# Redesigning a nanobody against a DUF2218 domain-containing protein

The target is a DUF2218 domain-containing protein from Gammaproteobacteria.

Target sequence: MTLSATAHVVTATPARYINRLCKHFAHRVPVSHDEQQGRIEFDLGLGLLRAEGDGLTLAVESATPEGLERLKEIVGSHFVRVAWQEELDLEWSA

Starting nanobody, numbered sequentially: QVQLVESGGGLVQAEGSLRLSCLVSGDVSSPYVLGWYRQAPGKQREFVARINDLDETLYADSVRGRFTISKDNSKKTLYLQMGSLQPEDTAVYYCRLITSRTYWGQGTQVTVSS

Co-folded model of the target and the binder:
């Protein structure tokens, strides 16, 4: 059983954040990315990034509620690090 | 759980100074961003200043040069030093923390009289 959550952030530069976020994790875990999407394979599950609409969608998946909450923390806080100059309203669907 | 409590607001004369504090309680790990926002009656809440866990800062144009954001990690406290205050600075000032989610304080009133 796989649990998931998403958050959407308005930004004019989603590709820049996909690149910076994926490069941060690439030295620790398997990562693939381009200008439109990113995939980060954590021990706890999956982080997904997609440039869509007016910004960037972050998604996380995990087999457990504890893993899901931890991935929201990891992906969300590191996104905040790279995007701190923007007006962020980071809110997860679940 | 994380809580934010603002203090230091009050009534001050134009051209005066005031320092706001925001106590951050609970466990907060890097990376994070702390910030100040304000809301005047009948207006939308607007950005004032923010500081990240690496002490990099950003200011709204309307306050640059007059306000200084800072933090004291050992005291878990965010500060806003406000100088050269004008009546237009009158608002409720809110502390904000962003990590993997957003936290807001309840606000502290600043009133600048002519």

None of these binders was made or tested; all structures and binding effects are predictions.

## Round 1: S29P, R101Y and T102S

Binder S29 had no stable contact, while R101 and T102 only grazed target L90. The replacements were expected to leave the complex about as strong, so the starting design remained the reference, the design to beat.

Y101 hydrogen-bonded to target E69 and leaned on W92, while P29 and S102 added little. Binder R96 gained a salt bridge to target D89, but binder V33 and I98 left target V80. Gains and losses may have cancelled.

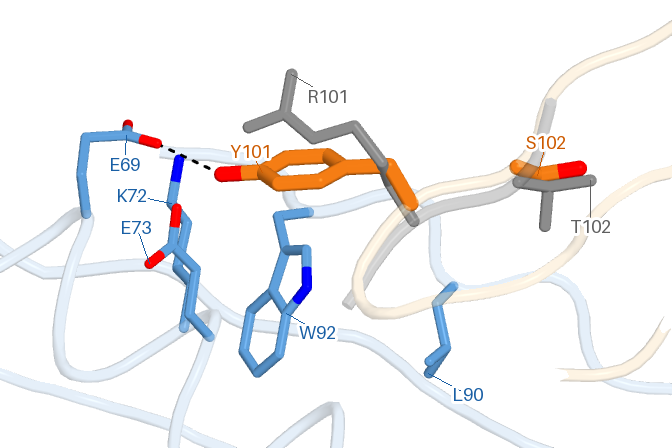
R101Y and T102S near target E69, K72, E73, L90 and W92, with old side chains gray, new ones orange and target residues blue. Only one of the repeated predictions is pictured each time, with dashes for its possible hydrogen bonds; the text counts only contacts that most of the models share.

## Round 2: R50I and T99M

Binder R50, in CDR2, lay against target W84, hydrogen-bonded to the Q85 backbone and formed a salt bridge with E87. Binder T99 skimmed target G76, S77, V80 and L90. The predictions read as a probable loss in affinity, and the reference stayed.

I50 kept only the W84 contact, M99 remained peripheral, and binder Y37 lost its hydrogen bond to target E87. Isoleucine offers neither charge nor side-chain hydrogen bonds, which likely hurt beside that glutamate.

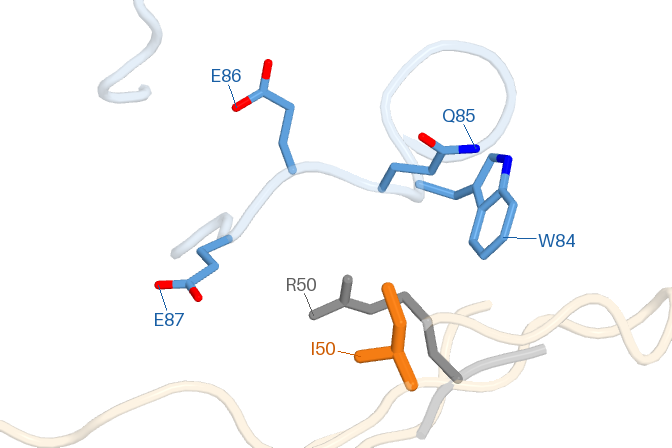
R50I beside target W84, Q85, E86 and E87.

## Round 3: R50I and T102I

Binder R50 again gave up its hold on target W84, Q85 and E87, this time alongside T102, at the fringe of target L90. Once both were replaced, the modelled interaction was severely undermined, and the pair was dropped.

No reliable pose emerged. Losing the arginine plausibly contributed, but the contacts did not explain why this pair fared worse than the previous one.

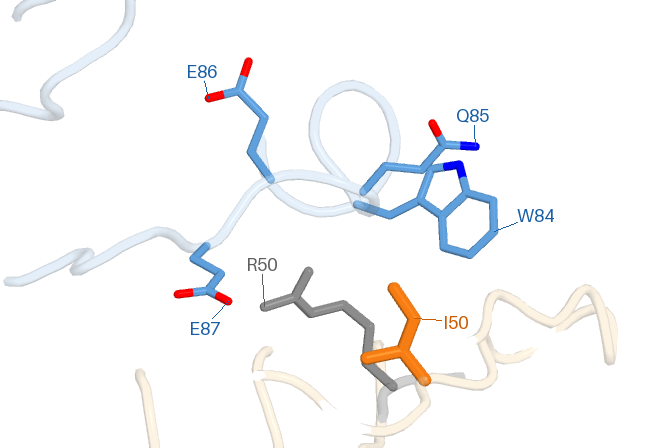
R50I with target W84 through E87.

## Round 4: S29P, N52A and L54D

Binder S29 was free of lasting contacts; in CDR2, N52 rested on target W84 and L54 on target R81. These replacements likely made a tighter binder, which became the reference.

D54 formed a salt bridge with target R81, A52 still touched W84, and P29 made no regular contact. Binder R50 added hydrogen bonds to the target's W84 and E86 backbone, though binder S100 lost its bond to target W92. Giving R81 an opposite charge was a plausible source of the gain.

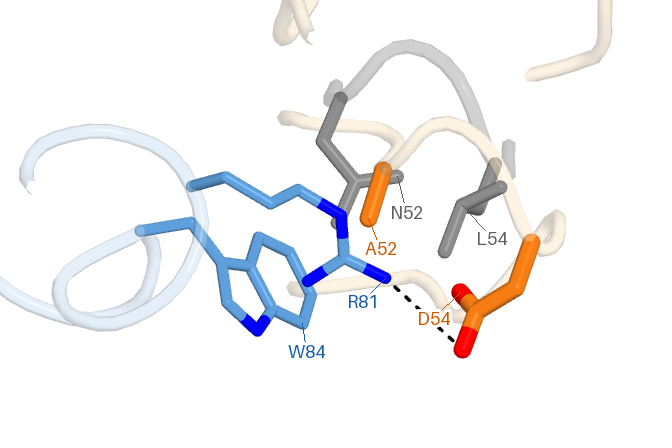
N52A and L54D beside target R81 and W84.

## Round 5: A52Y and T57I

Binder A52 sat against target W84, which T57 only brushed. Given these replacements, the model expected greatly diminished binding, so neither was kept.

The variant could not be placed with confidence. A tyrosine ring may have been too large for the space beside target W84, although T57I could also have contributed.

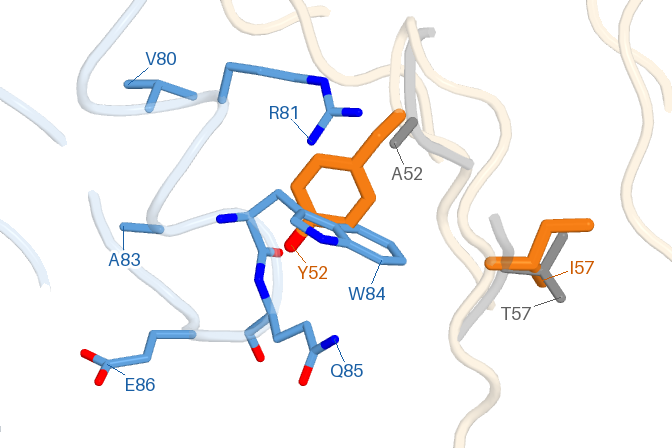
A52Y and T57I, overlaid on the earlier pose, near target V80, R81 and A83 through E86.

## Round 6: R50V and I98W

Binder R50 now bonded to the backbone of target W84, Q85 and E86 while pairing with E87. I98, in CDR3, contacted target V80. Predicted binding deteriorated sharply, and the reference stood.

There was no dependable pose to inspect. Valine could not supply arginine's polar bonds, and tryptophan may have crowded target V80.

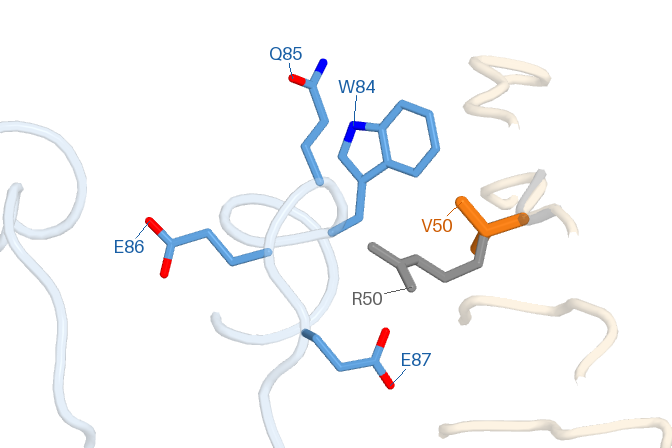
R50V, overlaid on the earlier pose, with target W84 through E87.

## Round 7: P31F and R50I

Binder P31, in CDR1, nestled against target S77, H78 and R81, while R50 held the stretch from target W84 to E87. The pair was expected to weaken the complex greatly and was discarded.

Its placement was uncertain. Besides the loss of arginine, swapping a compact, rigid proline for phenylalanine may have spoiled the fit against the target helix.

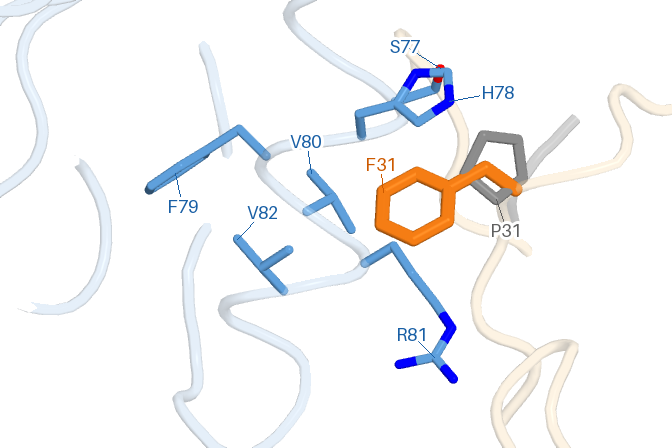
P31F, overlaid on the earlier pose, beside target S77 through V82.

## Round 8: I98R and R101Y

In CDR3, binder I98 touched target V80, and R101 had no persistent partner. The computed verdict was a probable gain in affinity, making this the new reference.

R98 kept the V80 contact and hydrogen-bonded to the target's L88 backbone; arginine's long stem and polar tip can do both jobs. Y101 hydrogen-bonded to target E69 and K72, and binder S100 gained bonds to the target's K72 backbone and W92. This wider network probably outweighed binder R50's lost bond to target E86, though neither replacement was tried alone.

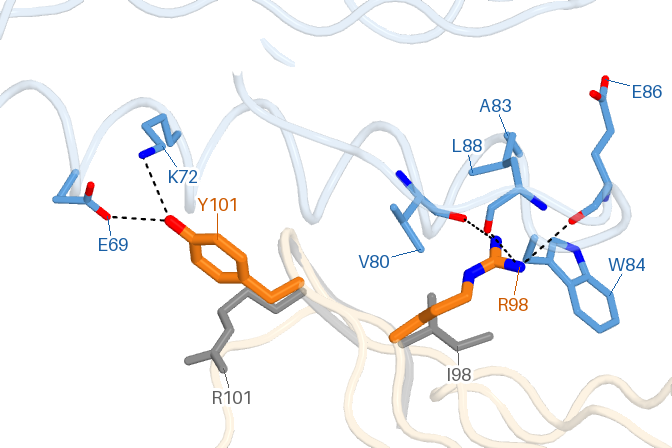
I98R and R101Y among target E69, K72, V80, A83, W84, E86 and L88.

## Round 9: R50A and R98N

Binder R50 engaged target W84, Q85 and E87, and R98 spanned target V80 and the L88 backbone. With both replaced, the predicted interaction was badly undermined, and the reference was retained.

No trustworthy pose was found. The shorter, neutral side chains probably could not reach the target's acidic loop or complement its charge.

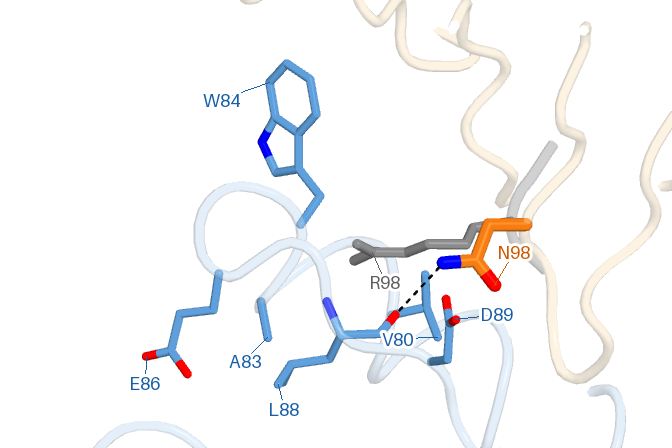
R98N near target V80, A83, W84, E86, L88 and D89.

## Round 10: R50V, A52D and R98V

The same two binder arginines, which gripped the target's W84–L88 stretch, were replaced along with A52, then touching target R81 and W84. This likely made a far looser binder, and it was set aside.

The binder found no convincing position. Removing two positive charges and adding a negative one plausibly suited the acidic loop poorly.

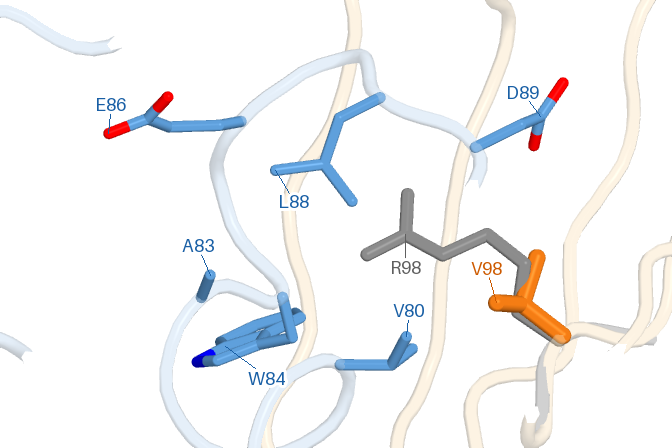
R98V, overlaid on the earlier pose, near target V80, A83, W84, E86, L88 and D89.

## Round 11: L58K and S100A

Binder L58 lay along target W84 and Q85. S100 touched target E73 and G76 and hydrogen-bonded to W92 and the K72 backbone. For this pair, the model expected much poorer binding, leaving the reference unchanged.

K58 kept leucine's contacts and added a bond to the target's Q85 backbone. A100 stayed against target E73 and G76 but lost both hydrogen bonds, and binder Y101 lost its bond to target K72. The missing serine hydroxyl was the likelier cause, although burying lysine's charge might also have been costly.

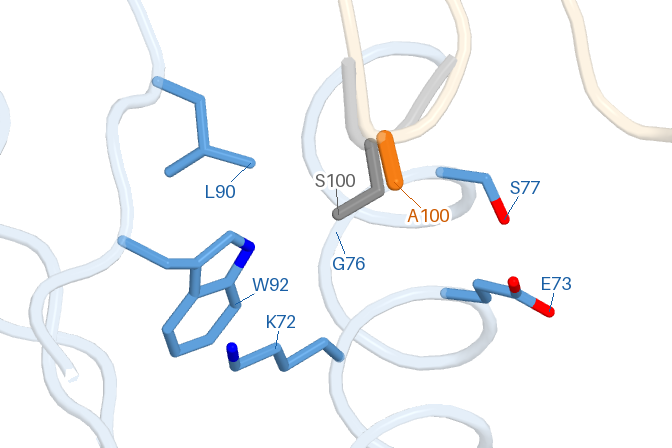
S100A among target K72, E73, G76, S77, L90 and W92.

## Round 12: L58Q and T102S

Binder L58 still covered target W84 and Q85, while T102 had no regular contact. Predicted binding improved, and this design became the reference.

Q58 preserved both contacts, and S102 met target D89 with a hydrogen bond. The bond to the target's Q85 backbone from binder R50 disappeared, while binder R98 gained one to the W84 backbone. Serine's new bond may have helped, but it had been absent in round 1, so it apparently depended on the surrounding residues.

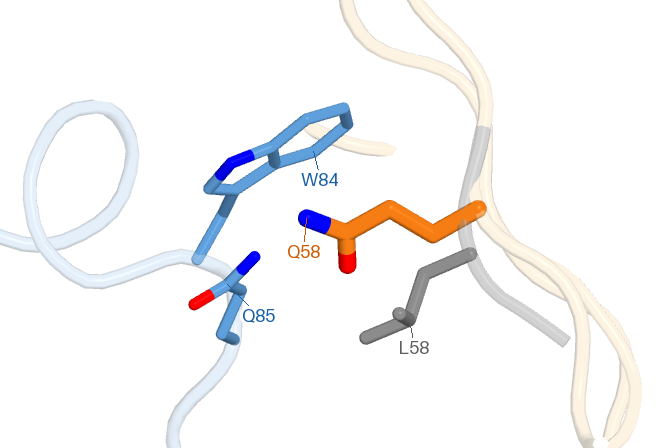
L58Q beside target W84 and Q85.

## Round 13: A52N and D54L

Binder A52 touched target R81 and W84, and D54 formed a salt bridge with R81. Restoring the starting residues was expected to weaken the complex substantially, so A52 and D54 stayed.

N52 touched only target W84, and L54 met R81 without a complementary charge. Binder E56 also lost a salt bridge to that arginine. Because P29 remained, this reversal suggested that the two CDR2 replacements had driven the gain in round 4, without separating their shares.

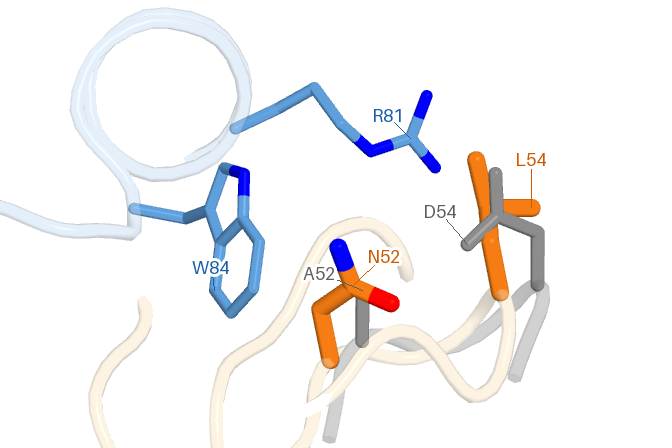
A52N and D54L next to target R81 and W84.

## Round 14: P31W, V33W and Q58W

Binder P31 contacted target S77, H78 and R81; V33 contacted target R81 and W84; and Q58 contacted target W84 and Q85. The predictions pointed to a large loss in affinity, and none was carried forward.

No credible pose resulted. Three tryptophans may have overfilled a surface that smaller side chains already fitted.

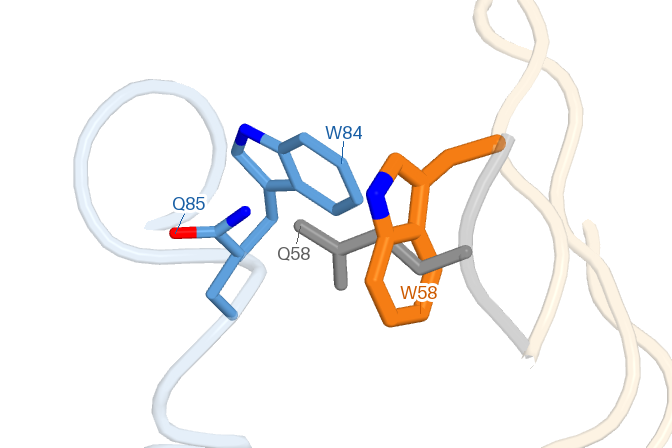
Q58W beside target W84 and Q85.

## Round 15: S30L, I51Y and R98Y

Binder S30 grazed target S77 and H78, and I51 grazed target W84. R98 touched target V80 and by now bonded to the W84 and E86 backbone. After these replacements, the modelled interaction was much weaker, and the reference held.

The pose was unresolved. Tyrosine probably could not reproduce R98's backbone bonds, and extra bulk at position 51 may have disturbed the nanobody's own fold.

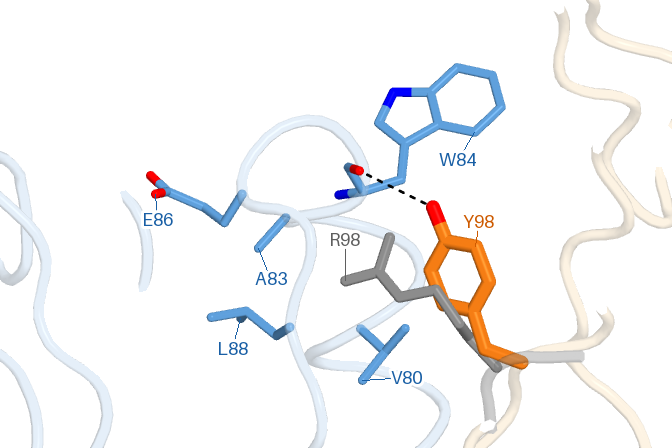
R98Y near target V80, A83, W84, E86 and L88.

## Round 16: R50F and D53S

Binder R50 rested on target W84, bonded to its backbone and paired with E87; D53 only skirted target R81. The replacements likely made a much looser binder and were rejected.

No pose was well supported. Phenylalanine might stack on tryptophan, but it cannot form a salt bridge. Every variant lacking R50 had fared worse in the predictions, although each also carried another replacement.

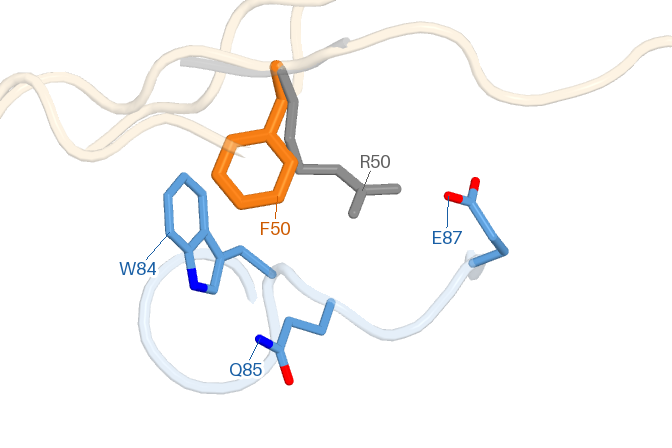
R50F, overlaid on the earlier pose, with target W84, Q85 and E87.

## The final design

The best design came from round 12 and carried S29P, N52A, L54D, L58Q, I98R, R101Y and T102S. It was predicted to bind far better than the start, with a confidently modelled interface.

Final sequence: QVQLVESGGGLVQAEGSLRLSCLVSGDVPSPYVLGWYRQAPGKQREFVARIADDDETQYADSVRGRFTISKDNSKKTLYLQMGSLQPEDTAVYYCRLRTSYSYWGQGTQVTVSS

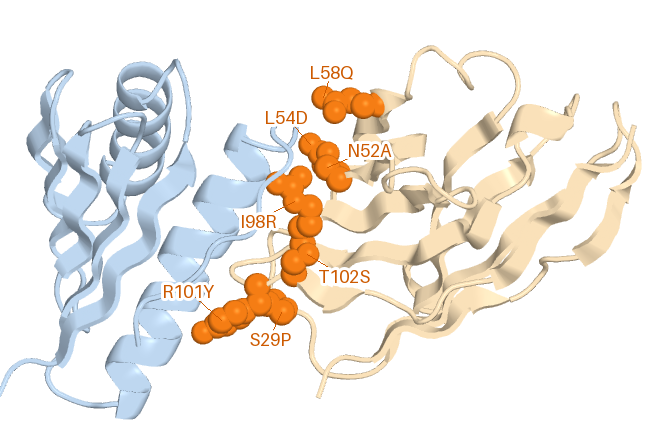
The whole final complex, with the target pale blue, the binder pale orange and the side chains that differ from the start as orange spheres.

## What this target wants from a binder

The predictions favored positive charge facing the target's acidic loop. Binder R50 paired with target E87, supported by a hydrogen bond from binder Y37. Binder R96 paired with target E87 and D89, and binder R98 reached across target V80 to the loop backbone.

Around target R81, they favored the opposite charge, supplied by binder D54 and E56. Compact binder residues P31, V33 and A52 fitted the surface from target S77 to W84, with neutral Q58 alongside. In CDR3, hydroxyl-bearing side chains were preferred: binder S100 for target K72 and W92, binder Y101 for target E69 and K72, and binder S102 for target D89.

The predictions argued against removing R50 or the S100 hydroxyl, reverting A52 and D54, and placing bulky aromatics at binder positions 31, 33, 52, 58 or 98. Since every round combined replacements, these preferences were firmer for the combinations than for any single residue.